A nanobody against the Arp2/3 complex 41 kDa subunit

The starting design is a 126-residue nanobody (VHH) that sits with all three CDR loops against a patch of strands and loops on the Arp2/3 complex 41 kDa subunit from Rhabditida. All structures and binding outcomes here are computed, and none has been measured.

Target sequence, possibly one domain of the subunit: MVQASVSPPVPHWELGIGSIACHAWNKDRTQIAVSPSNNEIHIFEKSGDCWRSIHILTEHDLLITGIDWAPDTNRIVSCSHDKNAFVWTFDPKQGQWKPELVWIRTKSGSNLCKVVTKRK

Starting design: QVQLVESGGGLVQAGGSLRLSCAVSGRTDSISLVGWFRQAPGKEREFVAGIKLIRGSTYVADSAKGRFTISRDNAKNSVYLQMDSLKPEDTALYYCAAQKRGTPDRRDLASYYAYWGQGTQVTVSS

Predicted complex (target, then binder):
């Protein structure tokens, strides 16, 4: 059996968090957004041989079900069992990711995160 | 950079009601959650209620559930705690507090709040 990619996504033991439910890489793979099977999204950045948590995104109330990182806009989309999605934009003046609530009406079992990502 | 000012405390008889207000000023776009804590003499501060500012999700401690309601008015940058069916056990100094964006979601822990008001006294007589 072929193992995962040559360079698997950052293993959870290096990040100091439990199981990873979702993740997404930024464009140049210098940062990774991960959710440790809870309502939080952690942004990690590689610094030398280590990964450091540099941001935590805490707007959702329930399990994160999807994360995507748009390479052209550098926006993050997150979705959750709380039936909400957010688009996150980094504000360099404040050093913070700024969330914007996305209002989406879905009528079927379509993946909310994929729908929001396609529009962003 | 964020200031919080509480008001609305006072003396009320058991069974009565009070509405506390928390006026939030300064860099309000840098905070994600406003909470109310209370501290009775000789006790530790305890979480009472909180509200996420963007989506408006509310959280109420078990001791206040069904009696206290938290709400916000974004136009006035204010957060309110409506306290009904007050009991003598609710007597305490009530603080408004705020978490910065990027704080782990531990709304129940005072140490995770970066900004605090001065407190407003609520006294419930029997």
């Amino acid at each position: 059996m072929v193992q995962a990619s040559v360079s698997p996504p950052v293993p959870h033991w290096e990040l100091g968090i439990g199981s990873i439910a979702c993740h997404a890489w930024n464009k140049d793979r210098t940062q990774i957004a991960v959710s440790p099977s809870n309502n939080e999204i952690h942004i990690f950045e590689k610094s030398g041989d280590c990964w450091r948590s540099i941001h935590i995104l805490t707007e959702h109330d329930l399990l994160i079900t999807g994360i995507d990182w748009a390479p052209d806009t550098n926006r993050i989309v997150s979705c959750s069992h709380d039936k909400n999605a957010f688009v996150w934009t980094f504000d360099p003046k404040q050093g913070q990711w700024k969330p914007e609530l996305v209002w989406i009406r879905t009528k079927s079992g379509s993946n909310l995160c994929k729908v929001v990502t396609k529009r962003k | 950079q964020v200031q919080l000012v509480e008001s609305g405390g006072g003396l009320v008889q058991a069974g009565g009601s009070l509405r506390l207000s928390c006026a939030v000023s300064g860099r309000t776009d840098s905070i994600s959650l406003v909470g109310w804590f209370r501290q009775a003499p000789g006790k530790e501060r305890e979480f009472v209620a909180g509200i996420k500012l963007i989506r408006g999700s509310t959280y109420v401690a078990d001791s206040a559930k069904g009696r206290f309601t938290i709400s916000r008015d974004n136009a006035k940058n204010s957060v309110y705690l409506q306290m009904d069916s007050l009991k003598p056990e609710d007597t305490a100094l009530y603080y408004c507090a705020a978490q910065k964006r990027g704080t782990p979601d531990r709304r129940d822990l005072a140490s995770y709040y970066a900004y605090w008001g001065q407190g407003t006294q609520v006294t419930v007589s029997s």

Numbering runs sequentially along each chain rather than by an antibody scheme. In CDR1, R27 rests against target Q94, and D29 hydrogen-bonds to it. In CDR2, K52 bonds to the backbone of target T58, I54 lies on target P99, and S57 and Y59 hydrogen-bond to target D61. Binder R55 forms salt bridges with target D61 and D82 and touches F86. In CDR3, R101 pairs with target E59, while T103, P104 and D105 reach target T58, I56, N39 and E40. Each design is compared with the reference, meaning the best design so far, which at first is the starting one.

(1) For the binder carrying D29R, predicted association with the target is disfavored relative to the reference. The replacement exchanges the short carboxylate that bonds to target Q94 for a long, positive side chain. The variant has no reliable pose, so loss of that bond is only a likely cause. D29 stays.

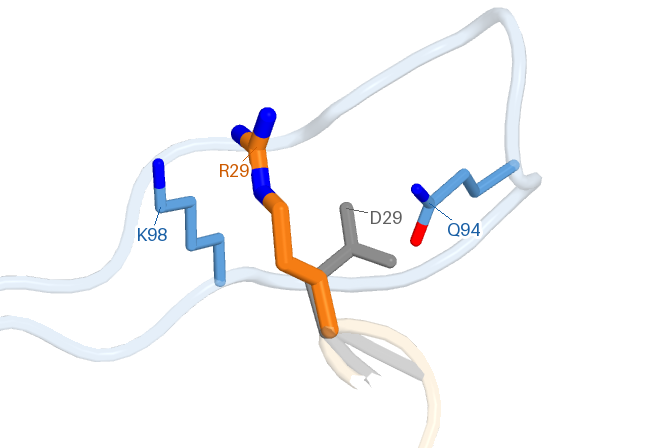
D29R is overlaid on the reference pose near target Q94 and K98, with the old side chain gray, the new one orange and target residues blue. These views use one predicted model apiece and draw its polar contacts as dashes; the discussion ignores those that don't recur across predictions.

(2) If Y59R and G102L are made together, predicted binding goes down. Binder Y59 both hydrogen-bonds to target D61 and leans on it, while G102 only grazes target I56. Arginine could in principle pair with the aspartate, but no dependable pose shows it doing so. Either replacement could be responsible, and neither is kept.

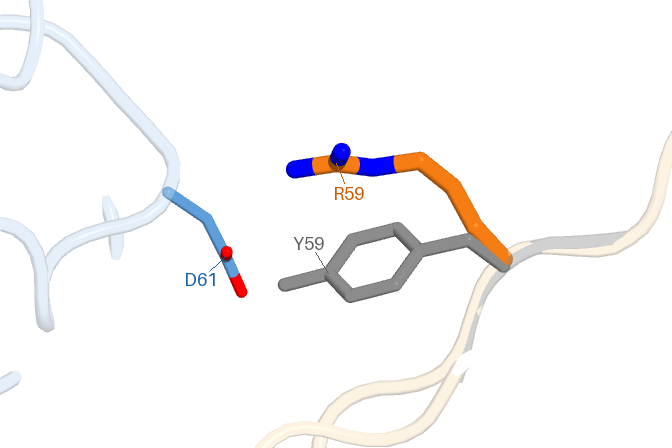
Y59R is overlaid on the reference pose beside target D61.

(3) When D29S is applied, contact with the target is expected to weaken. Serine can form hydrogen bonds, but it is shorter than aspartate and may not reach target Q94, although its placement is uncertain. Together with design 1, this suggests that polarity alone is not enough here. The reference stands.

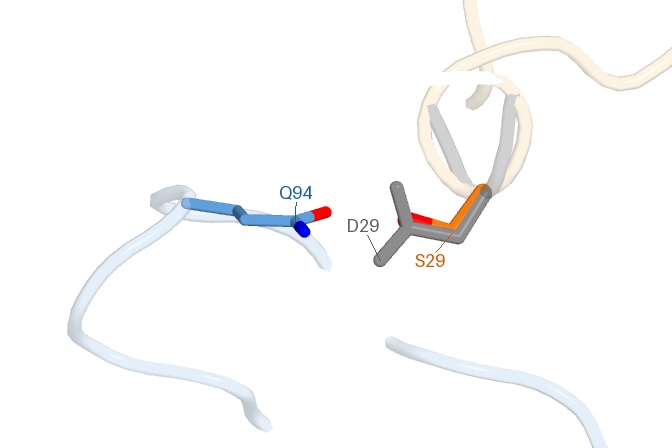
D29S is shown on the reference pose with target Q94.

(4) When G102I is introduced, the modelled complex is weaker. Glycine makes only a glancing contact with target I56, and the isoleucine variant cannot be placed with confidence. A branched side chain may crowd the interface or restrict a backbone shape that glycine allows, which would also fit the leucine in design 2. G102 is retained.

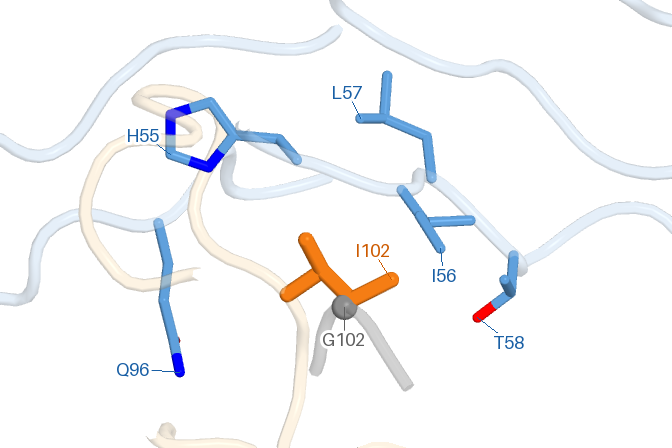
G102I is overlaid on the reference pose near target H55, I56, L57, T58 and Q96.

(5) With R55H in place, predicted binding is weaker than for the reference. Histidine is shorter than arginine and mostly neutral, so it probably gives up the salt bridges to target D61 and D82 without supplying anything comparable. There is no reliable pose to confirm this, and the replacement is dropped.

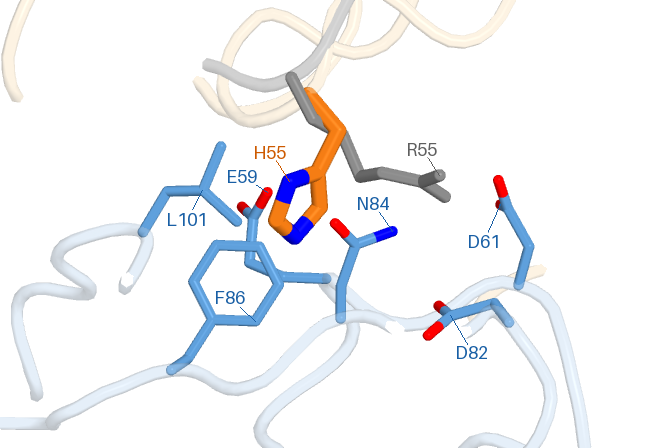
R55H is shown on the reference pose among target D61, D82, N84 and F86.

(6) For the binder carrying R55L, predicted association is strongly favored over the reference. Leucine gives up the salt bridges to target D61 and D82 and settles against target N84, F86 and L101. Binder I54 also gains contact with target F86, while Y59 stops leaning on target D61. Burying this largely nonpolar patch is plausibly worth more than the ion pairs, which carry a cost in shedding water. The polar ring of histidine presumably could not make the same trade. This design becomes the reference.

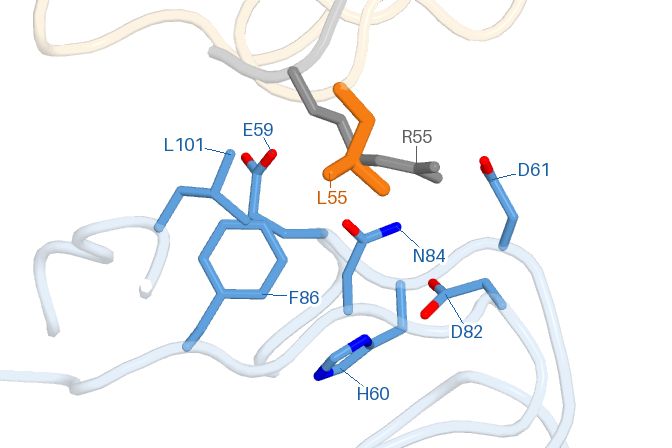
R55L is shown with target D61, D82, N84, F86 and L101.

(7) If K52Y and S57R are made together, computed binding falls sharply. In the reference, K52 forms a salt bridge with target D61 and bonds to the backbone of target T58 and H60, while S57 hydrogen-bonds to the same aspartate. Two bulkier residues probably disrupt this compact polar network, but the pose is unresolved and their effects cannot be separated. Both are discarded.

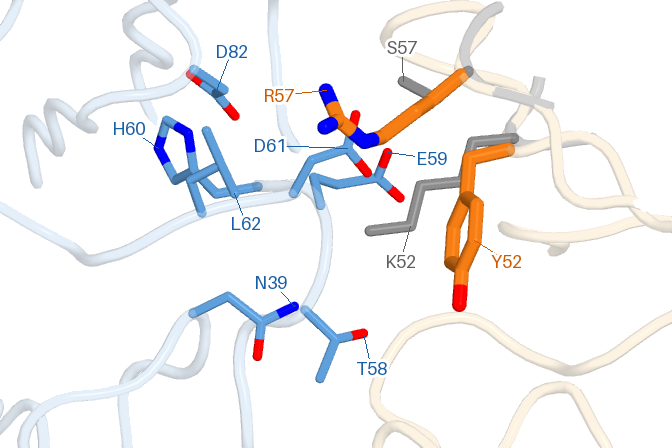
K52Y and S57R are overlaid on the reference pose near target T58, H60 and D61.

(8) When L55F is applied, contact with the target is predicted to weaken greatly. Leucine fits against target N84, F86 and L101, whereas the phenylalanine variant finds no well-defined position. Hydrophobicity alone appears insufficient, and a rigid ring, here as with histidine, may be a poor shape for the site. L55 stays.

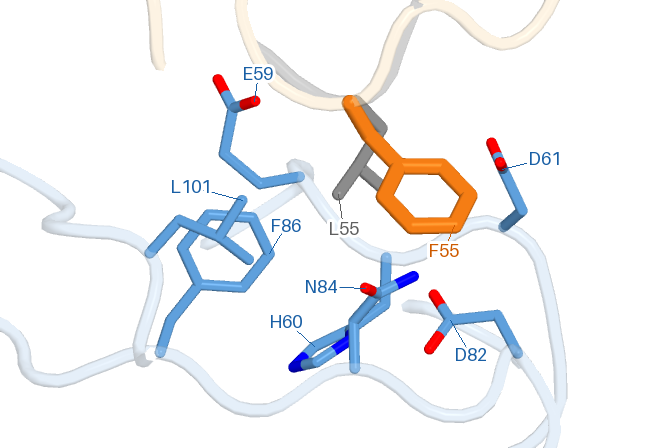
L55F is shown on the reference pose with target N84, F86 and L101.

(9) When I54L is introduced, the modelled complex is much weaker. Binder I54 lies across target F86, P99 and L101. Leucine has the same volume but branches one carbon farther out, so the result suggests a need for isoleucine's particular shape or backbone preference. The new contacts are too uncertain to say which. I54 is retained.

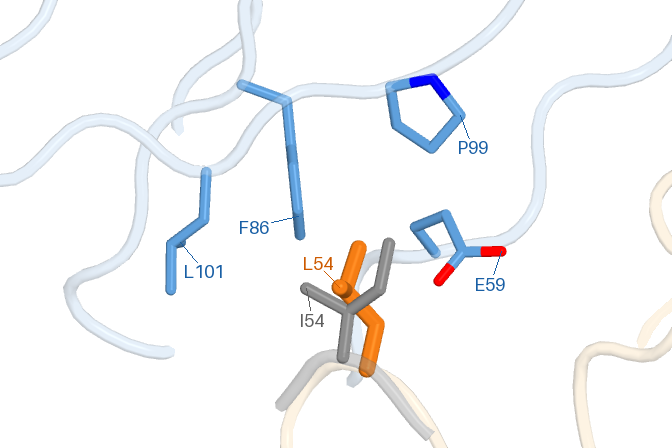
I54L is shown with target E59, F86, P99 and L101.

(10) With D105P in place, predicted binding is far weaker than for the reference. Binder D105 hydrogen-bonds to target N39 and uses its backbone to bond to target E40. Proline has neither a carboxylate nor a backbone NH, and it constrains the loop. Both bonds may therefore be lost, though no trustworthy pose is available. The reference is unchanged.

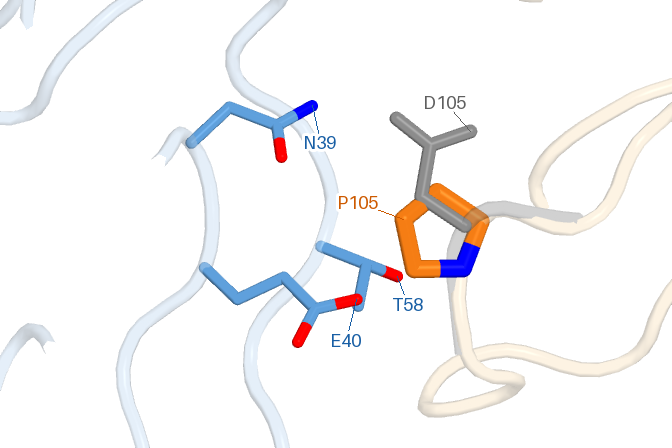
D105P is overlaid on the reference pose beside target N39, E40 and T58.

(11) For the binder carrying T103G, computed association is favored over the reference. The residue makes a backbone hydrogen bond to target T58 both before and after, so the contacts do not explain the gain. Glycine may let CDR3 sit with less strain. This design, carrying R55L and T103G, becomes the reference.

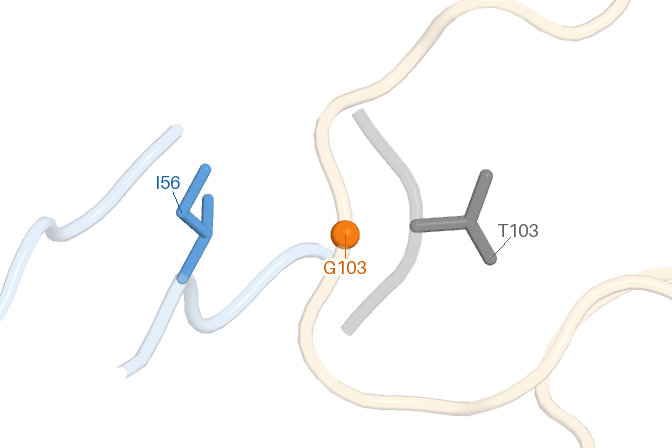
T103G is shown beside target I56.

(12) If R101L is made, predicted binding stays about level. Arginine forms a salt bridge with target E59, makes a backbone hydrogen bond to target Q96 and touches target P99. Leucine loses both polar links but lies against target Q96, K98 and P99, and binder D29 gains a backbone hydrogen bond to target K98. The gains and losses seem to cancel, and the reference keeps R101.

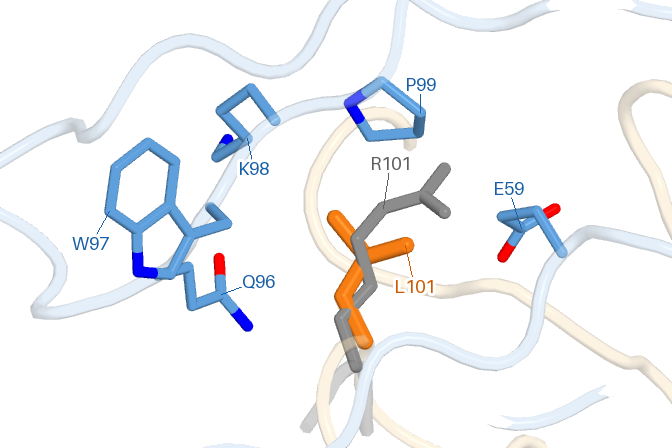
R101L is shown with target E59, Q96, W97, K98 and P99.

(13) When D29L is applied, contact with the target is expected to weaken markedly. In the current reference, D29 forms a salt bridge with target K98, which leucine cannot make. The variant has no settled pose, but the losses with arginine, serine and leucine all point to the value of the carboxylate. D29 stays.

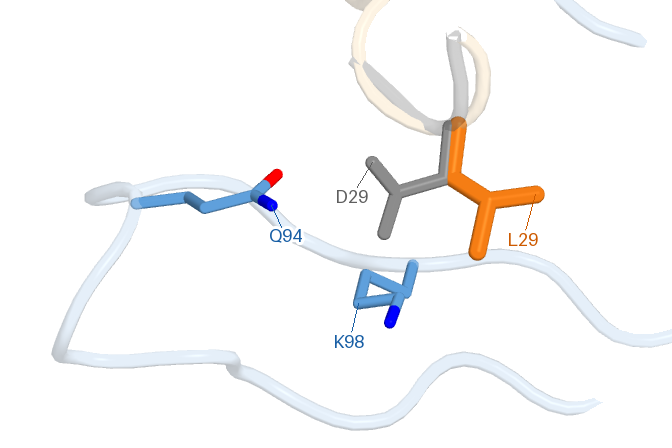
D29L is overlaid on the reference pose near target Q94 and K98.

(14) When I54F is introduced, the modelled complex is far weaker. Phenylalanine touches target F86 and P99 just as isoleucine does, so the contacts leave the loss unexplained. As with I54L, a poorer match of shape is a reasonable inference. The replacement is not kept.

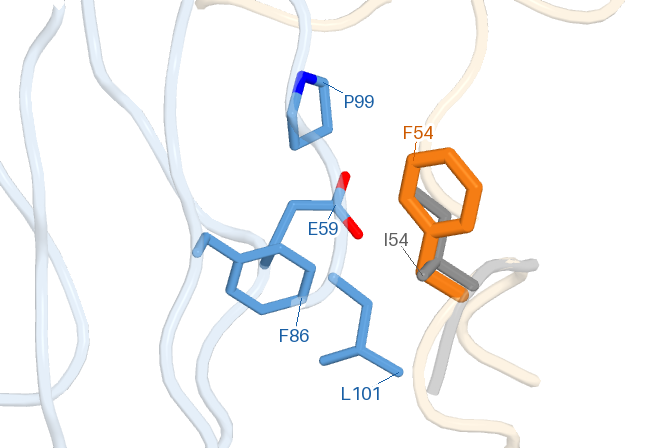
I54F is shown with target E59, F86, P99 and L101.

(15) With Q99R and K100R in place, predicted binding is stronger than for the reference. Binder position 99 has no persistent target contact with either residue. K100 only brushes target Q96, whereas R100 hydrogen-bonds to the backbone of target Q94. Farther along CDR3, G103 exchanges its bond to target T58 for a backbone-to-backbone bond with target I56, and D105 comes to rest against target E40. The longer reach and extra hydrogen-bond donors of R100 may help, but neither replacement is tested alone, so the gain belongs to the pair. Both are kept.

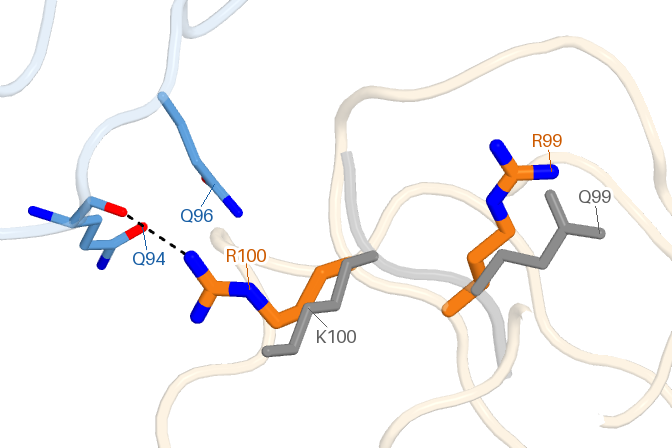
Q99R and K100R are shown with target Q94 and Q96.

The best design is design 15, which carries R55L, Q99R, K100R and T103G. It is predicted to bind far better than the starting design, and its interface is modelled with moderate confidence.

Final design: QVQLVESGGGLVQAGGSLRLSCAVSGRTDSISLVGWFRQAPGKEREFVAGIKLILGSTYVADSAKGRFTISRDNAKNSVYLQMDSLKPEDTALYYCAARRRGGPDRRDLASYYAYWGQGTQVTVSS

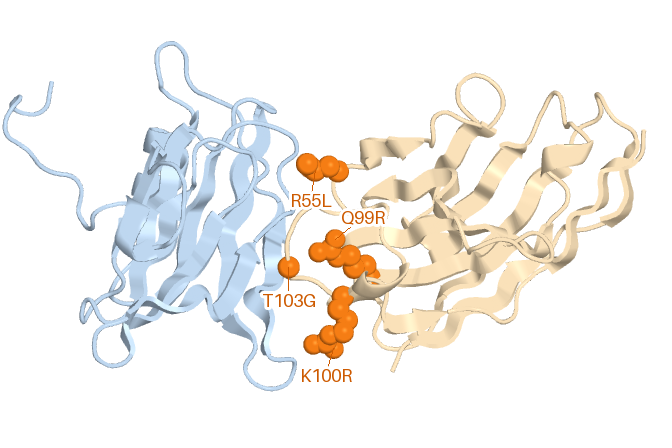
The final complex is shown with the target pale blue, the binder pale orange and the side chains that differ from the start as orange spheres.

Against this target, the predictions favor a branched aliphatic pair in CDR2, I54 and L55, covering target F86, P99, L101 and N84. Beside it they favor keeping the polar group of K52, S57 and Y59 around target D61, although these are tested only in paired replacements. They also favor aspartate at binder position 29, facing target K98, and aspartate over proline at 105, facing target N39 and E40. In CDR3 they prefer glycines at 102 and 103 near target I56, and arginines at 99 and 100 taken together, while 101 accepts either arginine for a salt bridge or leucine for packing. The binder changes they disfavor are rings at 54 or 55, leucine at 54, bulk at 102, larger residues at 52 and 57 together, and loss of the carboxylate at 29.